Designing a minibinder for a DUF7344 domain-containing protein from Natrialbaceae

Target: MDHNDCNSDGSATEAECYFTNLEGSLSTDAILELLTHPYRRAILQYLIDASDETATIDGVTTHLVDRESRQSDDRSDRDRLEIAIIHIHLPMLSEKGIVEYDVRSREIRYRRHEGLEALLGCLRALDST

Starting binder: SRRRPYVTLPAYIILVIRDGGRRRYLSMKLEVRVSEDEVDEFLEKAYRSVLEELRRRGALSEELEEEARFNLRDIKKLILREFEEAR

Predicted structure:
């Protein structure tokens, strides 16, 4: 028994898990949790598309502003989106090791994760059908 | 036309502190759960909790007090937006 409850799963023990490295970093449930919010999905896609694994908070914010403008013409609230990015979404991604970010230099580094990219790709394919 | 609903969201206060001469981030998660008339009281309690934690770490300074206030002012904007969207 794993004493702490285990996810026990137990299954995990079954090797099957090719798990593999895939699992070495994030559980599937954690990835799915990160992918539940449309802003986090948009942030991740922007980071995945960046050629050098880095981005700025300003670039991410502009990307989200552009998406939001298409739906609403009002506001925004670039400042408000930036506040949500800094105080909600980037910290959630950082807790799970997907990004590192520095609010003073305003730089974000994406830590590539094949499983997350695969699931995000599936979600995007689903949306386009 | 409605009563004020309650807002629930996670939000993070993020401060840069010096620890042993190095710069580090301190991140504190707030589970916000308030009705609109409780927002200021909740945030003041959160502020006092942040200051207590900074004091415990030997990191409290006027600069970090101001930074914490600025974080909470930004978090207040997020909370109030949620109430606007609930209308």
């Amino acid at each position: 028994m794993d004493h702490n409850d285990c996810n026990s799963d137990g299954s995990a023990t079954e090797a099957e898990c090719y798990f593999t490295n895939l699992e070495g970093s994030l559980s599937t449930d954690a990835i799915l949790e990160l992918l539940t919010h449309p802003y986090r999905r948009a942030i991740l896609q922007y980071l995945i598309d960046a050629s050098d694994e880095t981005a700025t908070i300003d670039g991410v914010t502009t990307h989200l502003v552009d998406r939001e403008s298409r739906q609403s013409d009002d506001r925004s609230d670039r400042d408000r989106l930036e506040i949500a990015i800094i105080h909600i979404h980037l910290p959630m991604l950082s807790e799970k090791g997907i990004v590192e970010y520095d609010v003073r230099s305003r730089e974000i580094r994406y830590r590539r994760h094949e499983g997350l990219e695969a699931l995000l790709g599936c979600l995007r394919a689903l949306d386009s059908t | 036309s409605r009563r004020r609903p309650y807002v629930t969201l996670p939000a993070y206060i993020i401060l840069v502190i010096r620890d042993g001469g190095r710069r580090r981030y301190l991140s504190m998660k707030l589970e916000v759960r308030v009705s609109e008339d409780e927002v200021d009281e909740f945030l003041e309690k959160a502020y006092r909790s942040v200051l207590e934690e900074l004091r415990r770490r030997g990191a409290l300074s006027e600069e970090l007090e101001e930074e914490a206030r600025f974080n909470l002012r930004d978090i207040k904007k997020l909370i109030l937006r949620e109430f606007e969207e609930a209308r």

All structures and binding effects here are computational predictions, and none comes from experimental measurement.

Variant 1. The starting binder is the first template, the design that a variant is made from and compared with. Its Leu9, in the first strand, grazes target Ile88, while Asp74, in the second helix, rests against target Ile83 and His87. Is Leu9Lys+Asp74Pro a predicted gain, loss, or neutral change for binding? Result: A large loss, with no reliable bound structure. Proline disrupts helical hydrogen bonding and lysine brings charge near a nonpolar residue, so either swap could be responsible.

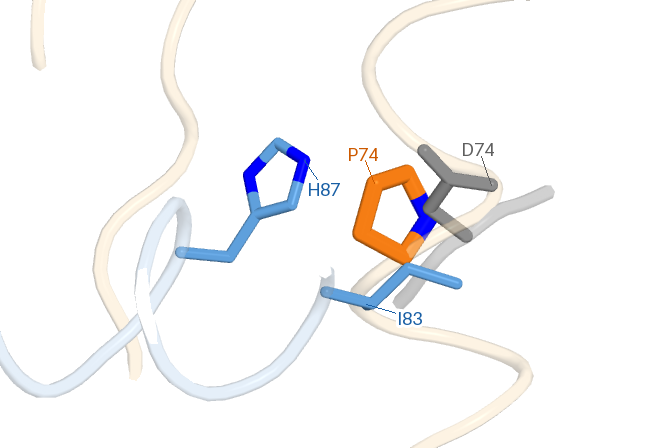
Asp74Pro beside target Ile83 and His87, with the old side chain gray, the new one orange and target residues blue. These views use one predicted model apiece and draw its polar contacts as dashes; some don't hold up in repeat predictions, and the text doesn't count them.

Variant 2. In the binder's second helix, Lys77 touches target Ile83, and Leu78 sits against target Ile83, Ala84 and Ile88. Quick check on Lys77Ile+Leu78Gln: predicted gain, loss, or wash? Result: A large loss, and the binder cannot be placed with confidence. Polar glutamine probably suits that nonpolar patch poorly, though its effect cannot be separated from that of Lys77Ile.

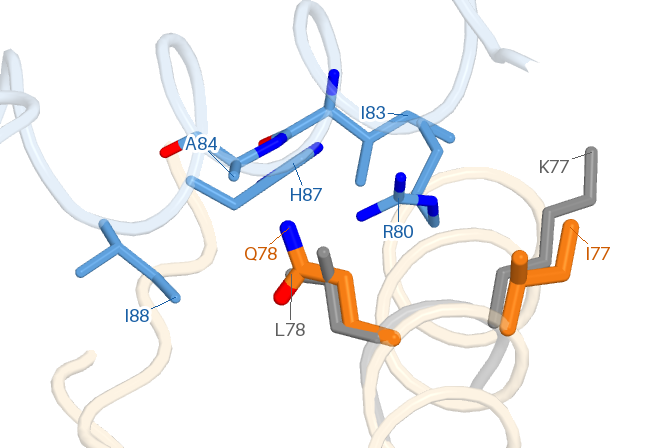
Lys77Ile+Leu78Gln with target Arg80, Ile83, Ala84, His87 and Ile88.

Variant 3. Binder Tyr25, in the second strand, lies against target Asp102 and hydrogen-bonds to it, while binder Asp74 meets target Ile83 and His87. Is predicted binding better after Tyr25Leu+Asp74Ile, or not? Result: Not. It is far worse, and no dependable complex emerges. Leucine cannot supply the tyrosine's side-chain hydrogen bond, and isoleucine puts a branched, nonpolar group where an acid was. Either might contribute.

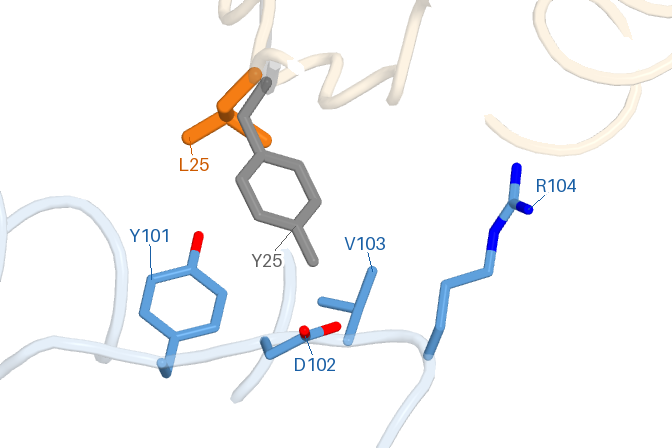
Tyr25Leu near target Tyr101, Asp102, Val103 and Arg104.

Variant 4. Binder Ala11, in the first strand, lightly brushes target His87 and Ile88, and binder Leu78 covers target Ile83, Ala84 and Ile88. Is Ala11Lys+Leu78Met expected to favour binding or disfavour it? Result: It disfavours it strongly, leaving the binding mode uncertain. Methionine stays nonpolar, so polarity at 78 cannot explain both this loss and variant 2. Leucine's shape may matter, or a long, charged lysine may not fit at 11.

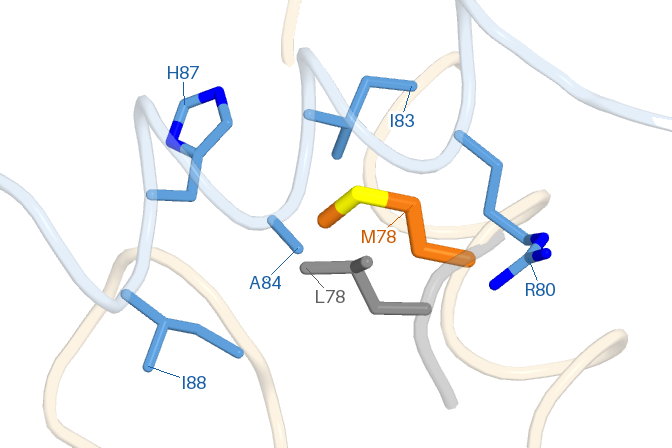
Leu78Met with target Arg80, Ile83, Ala84, His87 and Ile88.

Variant 5. Binder Ser61 lies in a loop and makes no lasting contact with the target, whereas binder Asp74 touches target Ile83 and His87. Label Ser61Thr+Asp74Leu as a predicted gain, loss, or neutral change. Result: A large loss, without a trustworthy placement. Proline, isoleucine and leucine at 74 have now all appeared in losing variants. This suggests that the position prefers something polar, although each came with another swap.

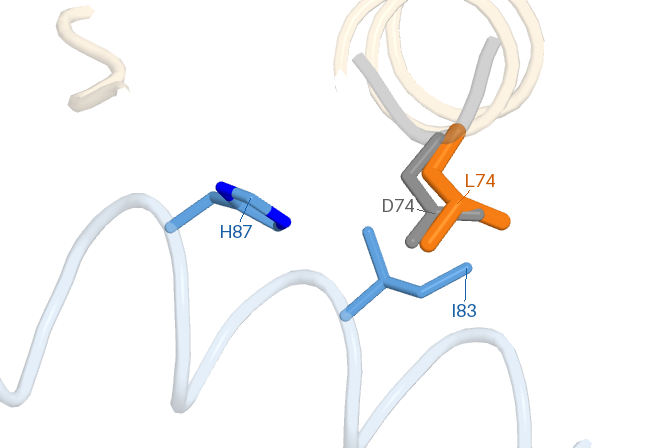
Asp74Leu beside target Ile83 and His87.

Variant 6. Phe83, in the binder's second helix, does not consistently touch the target. Quick check on Phe83His: predicted gain, loss, or wash? Result: A large loss, with no convincing complex. Interface contacts do not explain it. The phenylalanine may support the binder's own fold, a job that the more polar histidine could do less well.

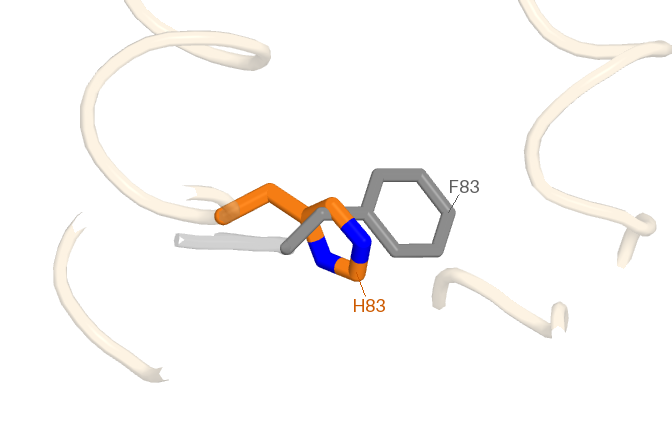
Phe83His, with no target residue near enough to be drawn.

Variant 7. Phe70, earlier in the same binder helix, also has no persistent partner on the target. Is modelled binding better after Phe70Glu, or not? Result: Not. It is much worse, and the binder's position is unresolved. No lost contact accounts for this, but exchanging an aromatic ring for a charge could disturb the helix or its fit against the rest of the binder.

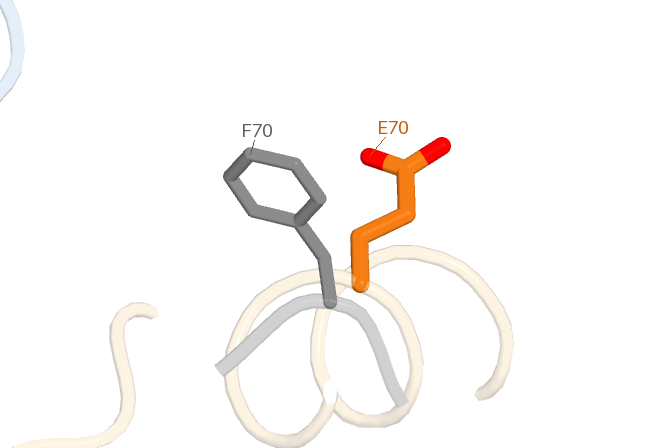
Phe70Glu, with no target residue in drawing range.

Variant 8. Binder Tyr25 hydrogen-bonds to target Asp102, and binder Arg81, in the second helix, lies against target Arg80 despite their like charges. Is Tyr25Leu+Arg81Glu predicted to favour binding or disfavour it? Result: It disfavours it heavily, and no reliable arrangement is found. Glutamate could in principle attract target Arg80, but no benefit shows in this pairing. Tyr25Leu, shared with variant 3, is a suspect, though it is never tested alone.

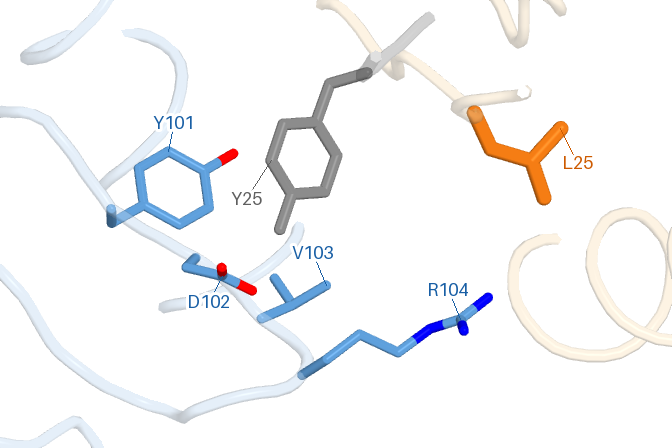
Tyr25Leu alongside target Tyr101, Asp102, Val103 and Arg104.

Variant 9. Tyr12, in the binder's first strand, forms backbone hydrogen bonds with target His87, nestles against His87, Pro91 and Met92, and hydrogen-bonds to target Glu95. Binder Asn71, in the second helix, also touches His87. Label Tyr12Trp+Asn71Asp as a gain, loss, or neutral change in predicted binding. Result: A large loss, with no credible bound structure. Tryptophan is bulkier and lacks the hydroxyl that probably reaches Glu95, though the new charge at 71 may also contribute.

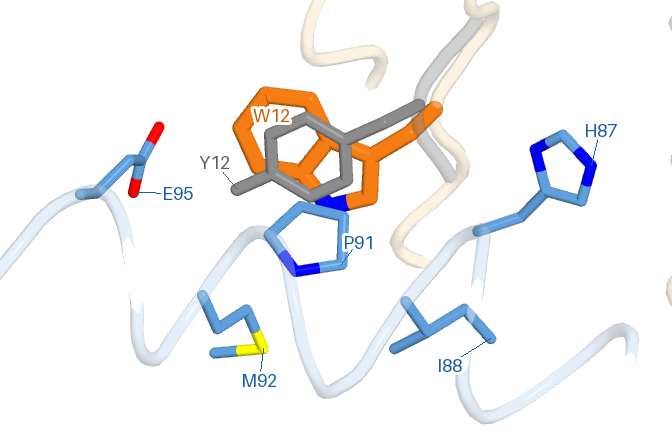
Tyr12Trp among target His87, Ile88, Pro91, Met92 and Glu95.

Variant 10. Glu84, near the end of the binder's second helix, makes no regular contact with the target in this template. Quick check on Glu84Pro: predicted gain, loss, or wash? Result: A large loss, and the complex becomes uncertain. The contacts offer no explanation, but proline may distort the end of a helix that carries several interface residues.

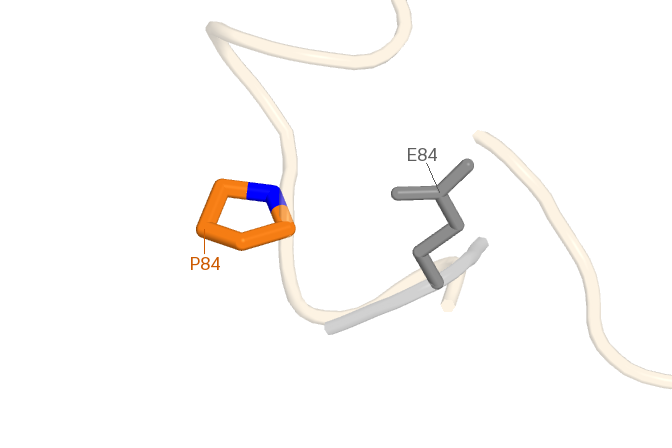
Glu84Pro, with no target residue close enough to show.

Variant 11. The next binder residue, Glu85, likewise forms no lasting contact with the target. Is predicted binding better after Glu85Ala, or not? Result: Not. It is plainly worse. Alanine does not engage the target either, so the contacts leave the decline unexplained. The starting binder is still the template.

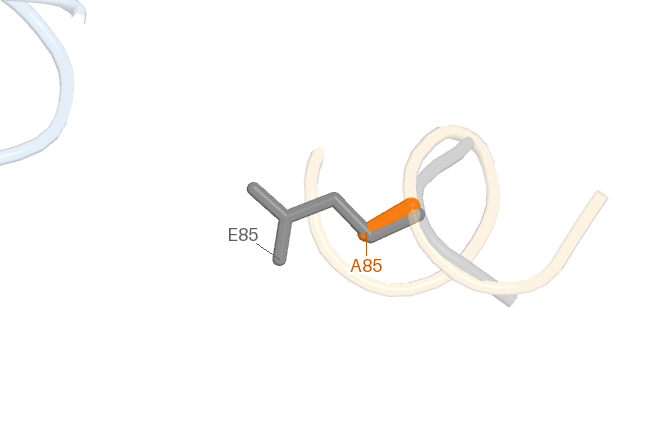
Glu85Ala, with no target residue near enough to appear.

Variant 12. Arg23, in the binder's second strand, forms a salt bridge with target Asp102. Is Arg23Glu expected to favour binding or disfavour it? Result: It plainly favours it, and this variant becomes the template. Glu23 forms a salt bridge with target Arg104 instead. Binder Tyr25 now touches target Val103, binder Ser27 pairs its backbone with target Thr20, and binder Leu30 meets target Cys17, while binder Ile14 leaves target Tyr101. This stretch of the target offers both charges, and pairing with the positive one seems to seat the strand better.

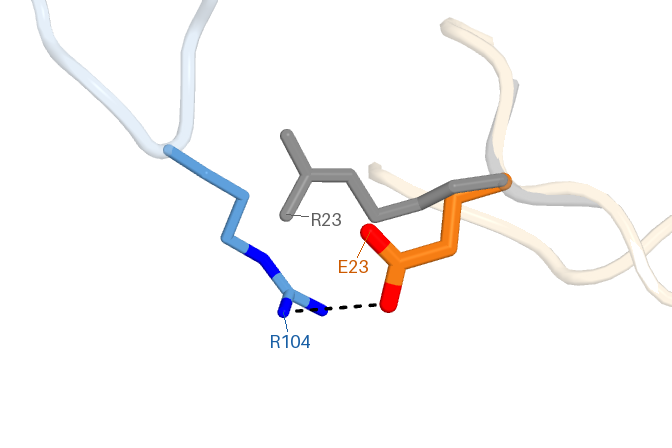
Arg23Glu beside target Arg104.

Variant 13. In the new template, Met28 in the second strand lies against target Cys17 and Phe19, and Glu53 in the first helix also touches Phe19. Label Met28Ile+Glu53Ile as a predicted gain, loss, or neutral change. Result: A large loss, with no dependable placement. Isoleucine may be too stiff to follow the target strand as methionine does, or losing the acid at 53 may unsettle the binder. Making this face more nonpolar is not enough here.

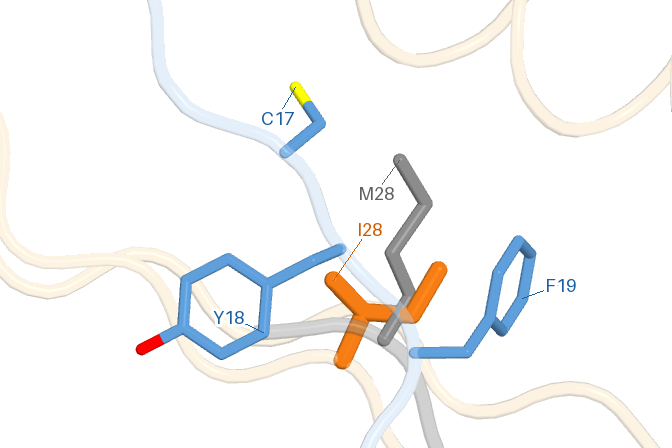
Met28Ile next to target Cys17, Tyr18 and Phe19.

Variant 14. Ile14, in the binder's first strand, now sits against target Pro91 and Val103, while Ile75, in its second helix, touches target His87. Quick check on Ile14Phe+Ile75His: predicted gain, loss, or wash? Result: A large loss, and the binding mode is left in doubt. Both swaps put rings in place of compact aliphatic side chains, and histidine adds polarity. Crowding is plausible at either site.

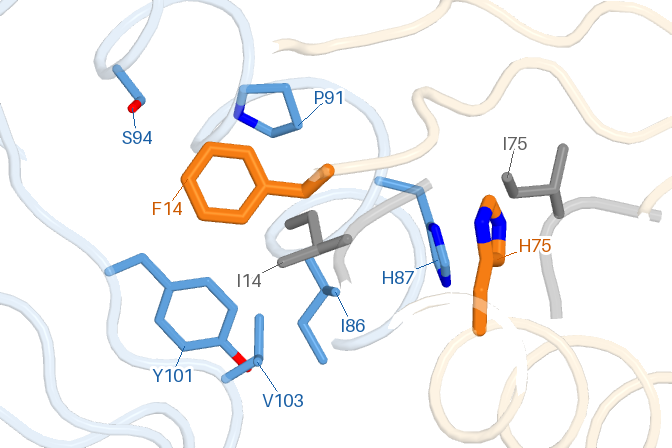
Ile14Phe+Ile75His with target Ile86, His87, Pro91, Ser94, Tyr101 and Val103.

Variant 15. Binder Phe83 still has no consistent contact with the target in the template carrying Glu23. Is modelled binding better after Phe83His in this setting, or not? Result: Not. It is far worse, again without a reliable complex. The same result on two templates strengthens the inference that this phenylalanine has a structural role within the binder.

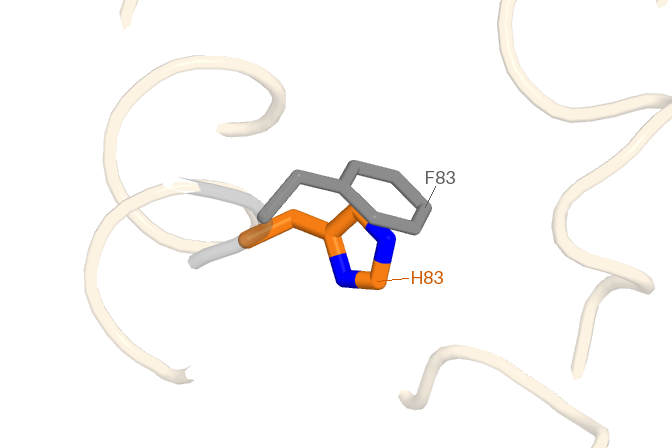
Phe83His, with no target residue within drawing distance.

Variant 16. In the binder's second strand, Tyr25 lies against target Asp102 and Val103 and hydrogen-bonds to the Val103 backbone, while Ser27 pairs its backbone with target Thr20. Is Tyr25Thr+Ser27Tyr predicted to favour binding or disfavour it? Result: It plainly favours it, and this variant becomes the template. The binder shifts on the target. Thr25 only skims target Tyr18, Phe19, Thr20 and Val103, whereas Tyr27 pairs its backbone with Tyr18 and lies against Tyr18, Thr20 and Pro91. Binder Tyr12 gains target Tyr18, binder Ile14 gains target Ile86, and binder Ile17 gains target Phe19. Binder Met28 lets go of Phe19, and binder Lys29 loses its backbone bond and side-on contact with Tyr18. The strand pairing appears to slide, perhaps letting the new ring fill the space between the target's strand and helix. Neither swap can take sole credit, but tyrosine at 25 is evidently dispensable in this combination.

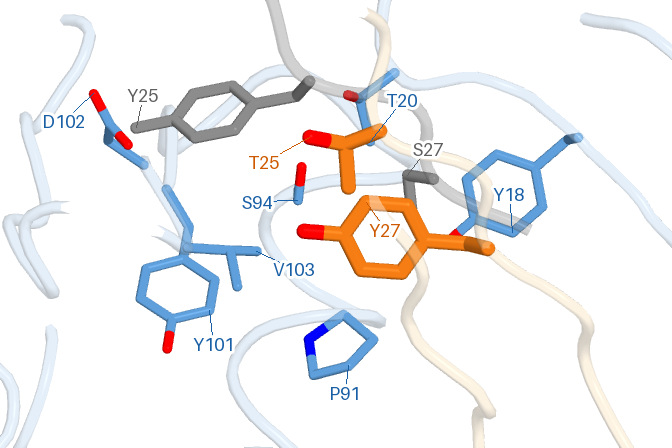
Tyr25Thr+Ser27Tyr with target Tyr18, Thr20, Pro91, Ser94, Tyr101, Asp102 and Val103.

Variant 17. In the shifted template, binder Glu85 remains without a regular partner on the target. Label Glu85Ala as a predicted gain, loss, or neutral change here. Result: Neutral, so the template stays. Alanine makes no lasting contact either, and binder Lys29 no longer rests against target Glu16. The same swap was a loss in variant 11, so its effect seems to depend on the template, for reasons the contacts do not reveal.

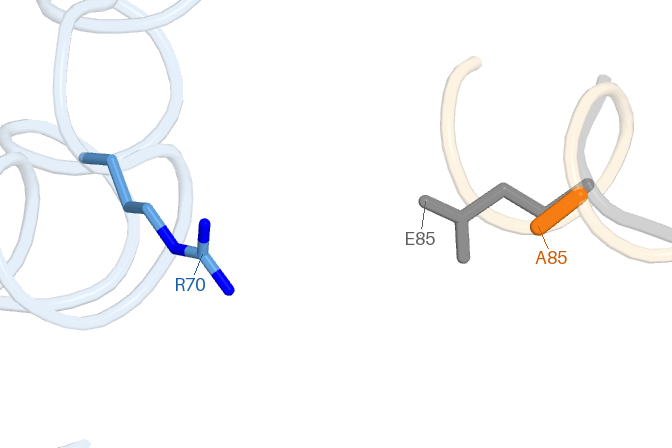
Glu85Ala with target Arg70.

Variant 18. Binder Arg81, in the second helix, still lies against target Arg80. Quick check on Arg81Tyr: predicted gain, loss, or wash? Result: A wash, and the swap is not kept. Tyrosine also rests against Arg80, while binder Lys29 loses its side-on contact with target Glu16. A ring and a long arginine side chain may offer similarly useful surfaces, and removing the positive charge brings no clear benefit.

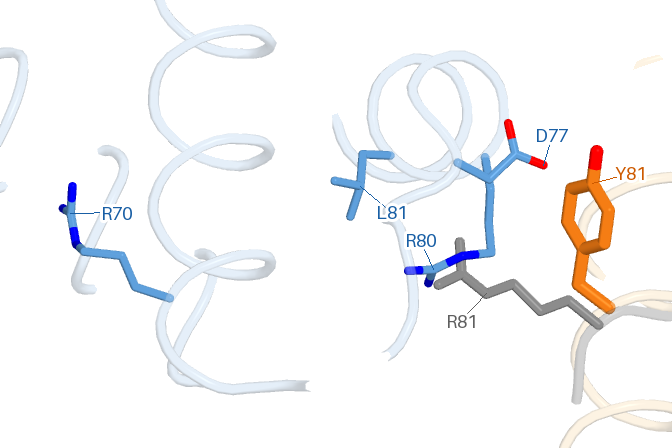
Arg81Tyr with target Arg70, Asp77, Arg80 and Leu81.

The best design overall is variant 16, carrying Arg23Glu+Tyr25Thr+Ser27Tyr. Its predicted binding is far better than that of the starting binder, and its interface is modelled with confidence.

Final binder: SRRRPYVTLPAYIILVIRDGGRERTLYMKLEVRVSEDEVDEFLEKAYRSVLEELRRRGALSEELEEEARFNLRDIKKLILREFEEAR

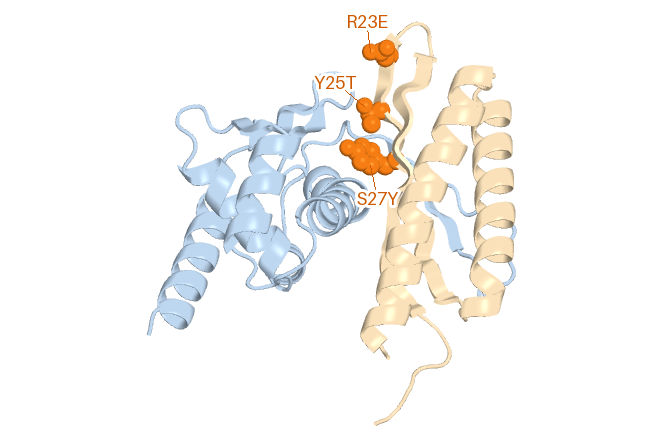
The final complex, with the target pale blue, the binder pale orange and the side chains that differ from the start shown as orange spheres.

For this target, the predictions favour a binder that pairs with its strand while covering the helical surface from Arg80 to Glu95. The backbones of binder Tyr27, Lys29 and Glu31 bond to target Tyr18, Glu16 and Glu14, respectively. An aromatic side chain at 27, together with a small one at 25, lets the binder reach target Tyr18 and Pro91 at once. Binder Ile17 and Leu26 supply nonpolar surface for target Phe19, and Met28 does so for target Cys17. At binder position 23, an acid facing target Arg104 is the one individually isolated improvement.

On the target's helical surface, the favoured design keeps Tyr12, whose ring meets His87, Pro91 and Met92 and which hydrogen-bonds to Glu95. It also keeps aliphatic Ile14, Ile75 and Leu78 against target Ile86, His87 and the Ile83, Ala84 and Ile88 patch, respectively, with polar Asn71 and Asp74 alongside. These preferences are tentative, because those positions were changed only in paired swaps. Near target Arg80, binder position 81 accepts arginine or tyrosine, and binder Glu84 supplies a salt bridge.

The predictions argue against proline in the binder's second helix and against the polar replacements tried for its Phe70 and Phe83, even though neither holds onto the target. With less certainty, they also discourage nonpolar side chains at binder position 74, bulkier rings at 12 and 14, and lysine at 9 or 11.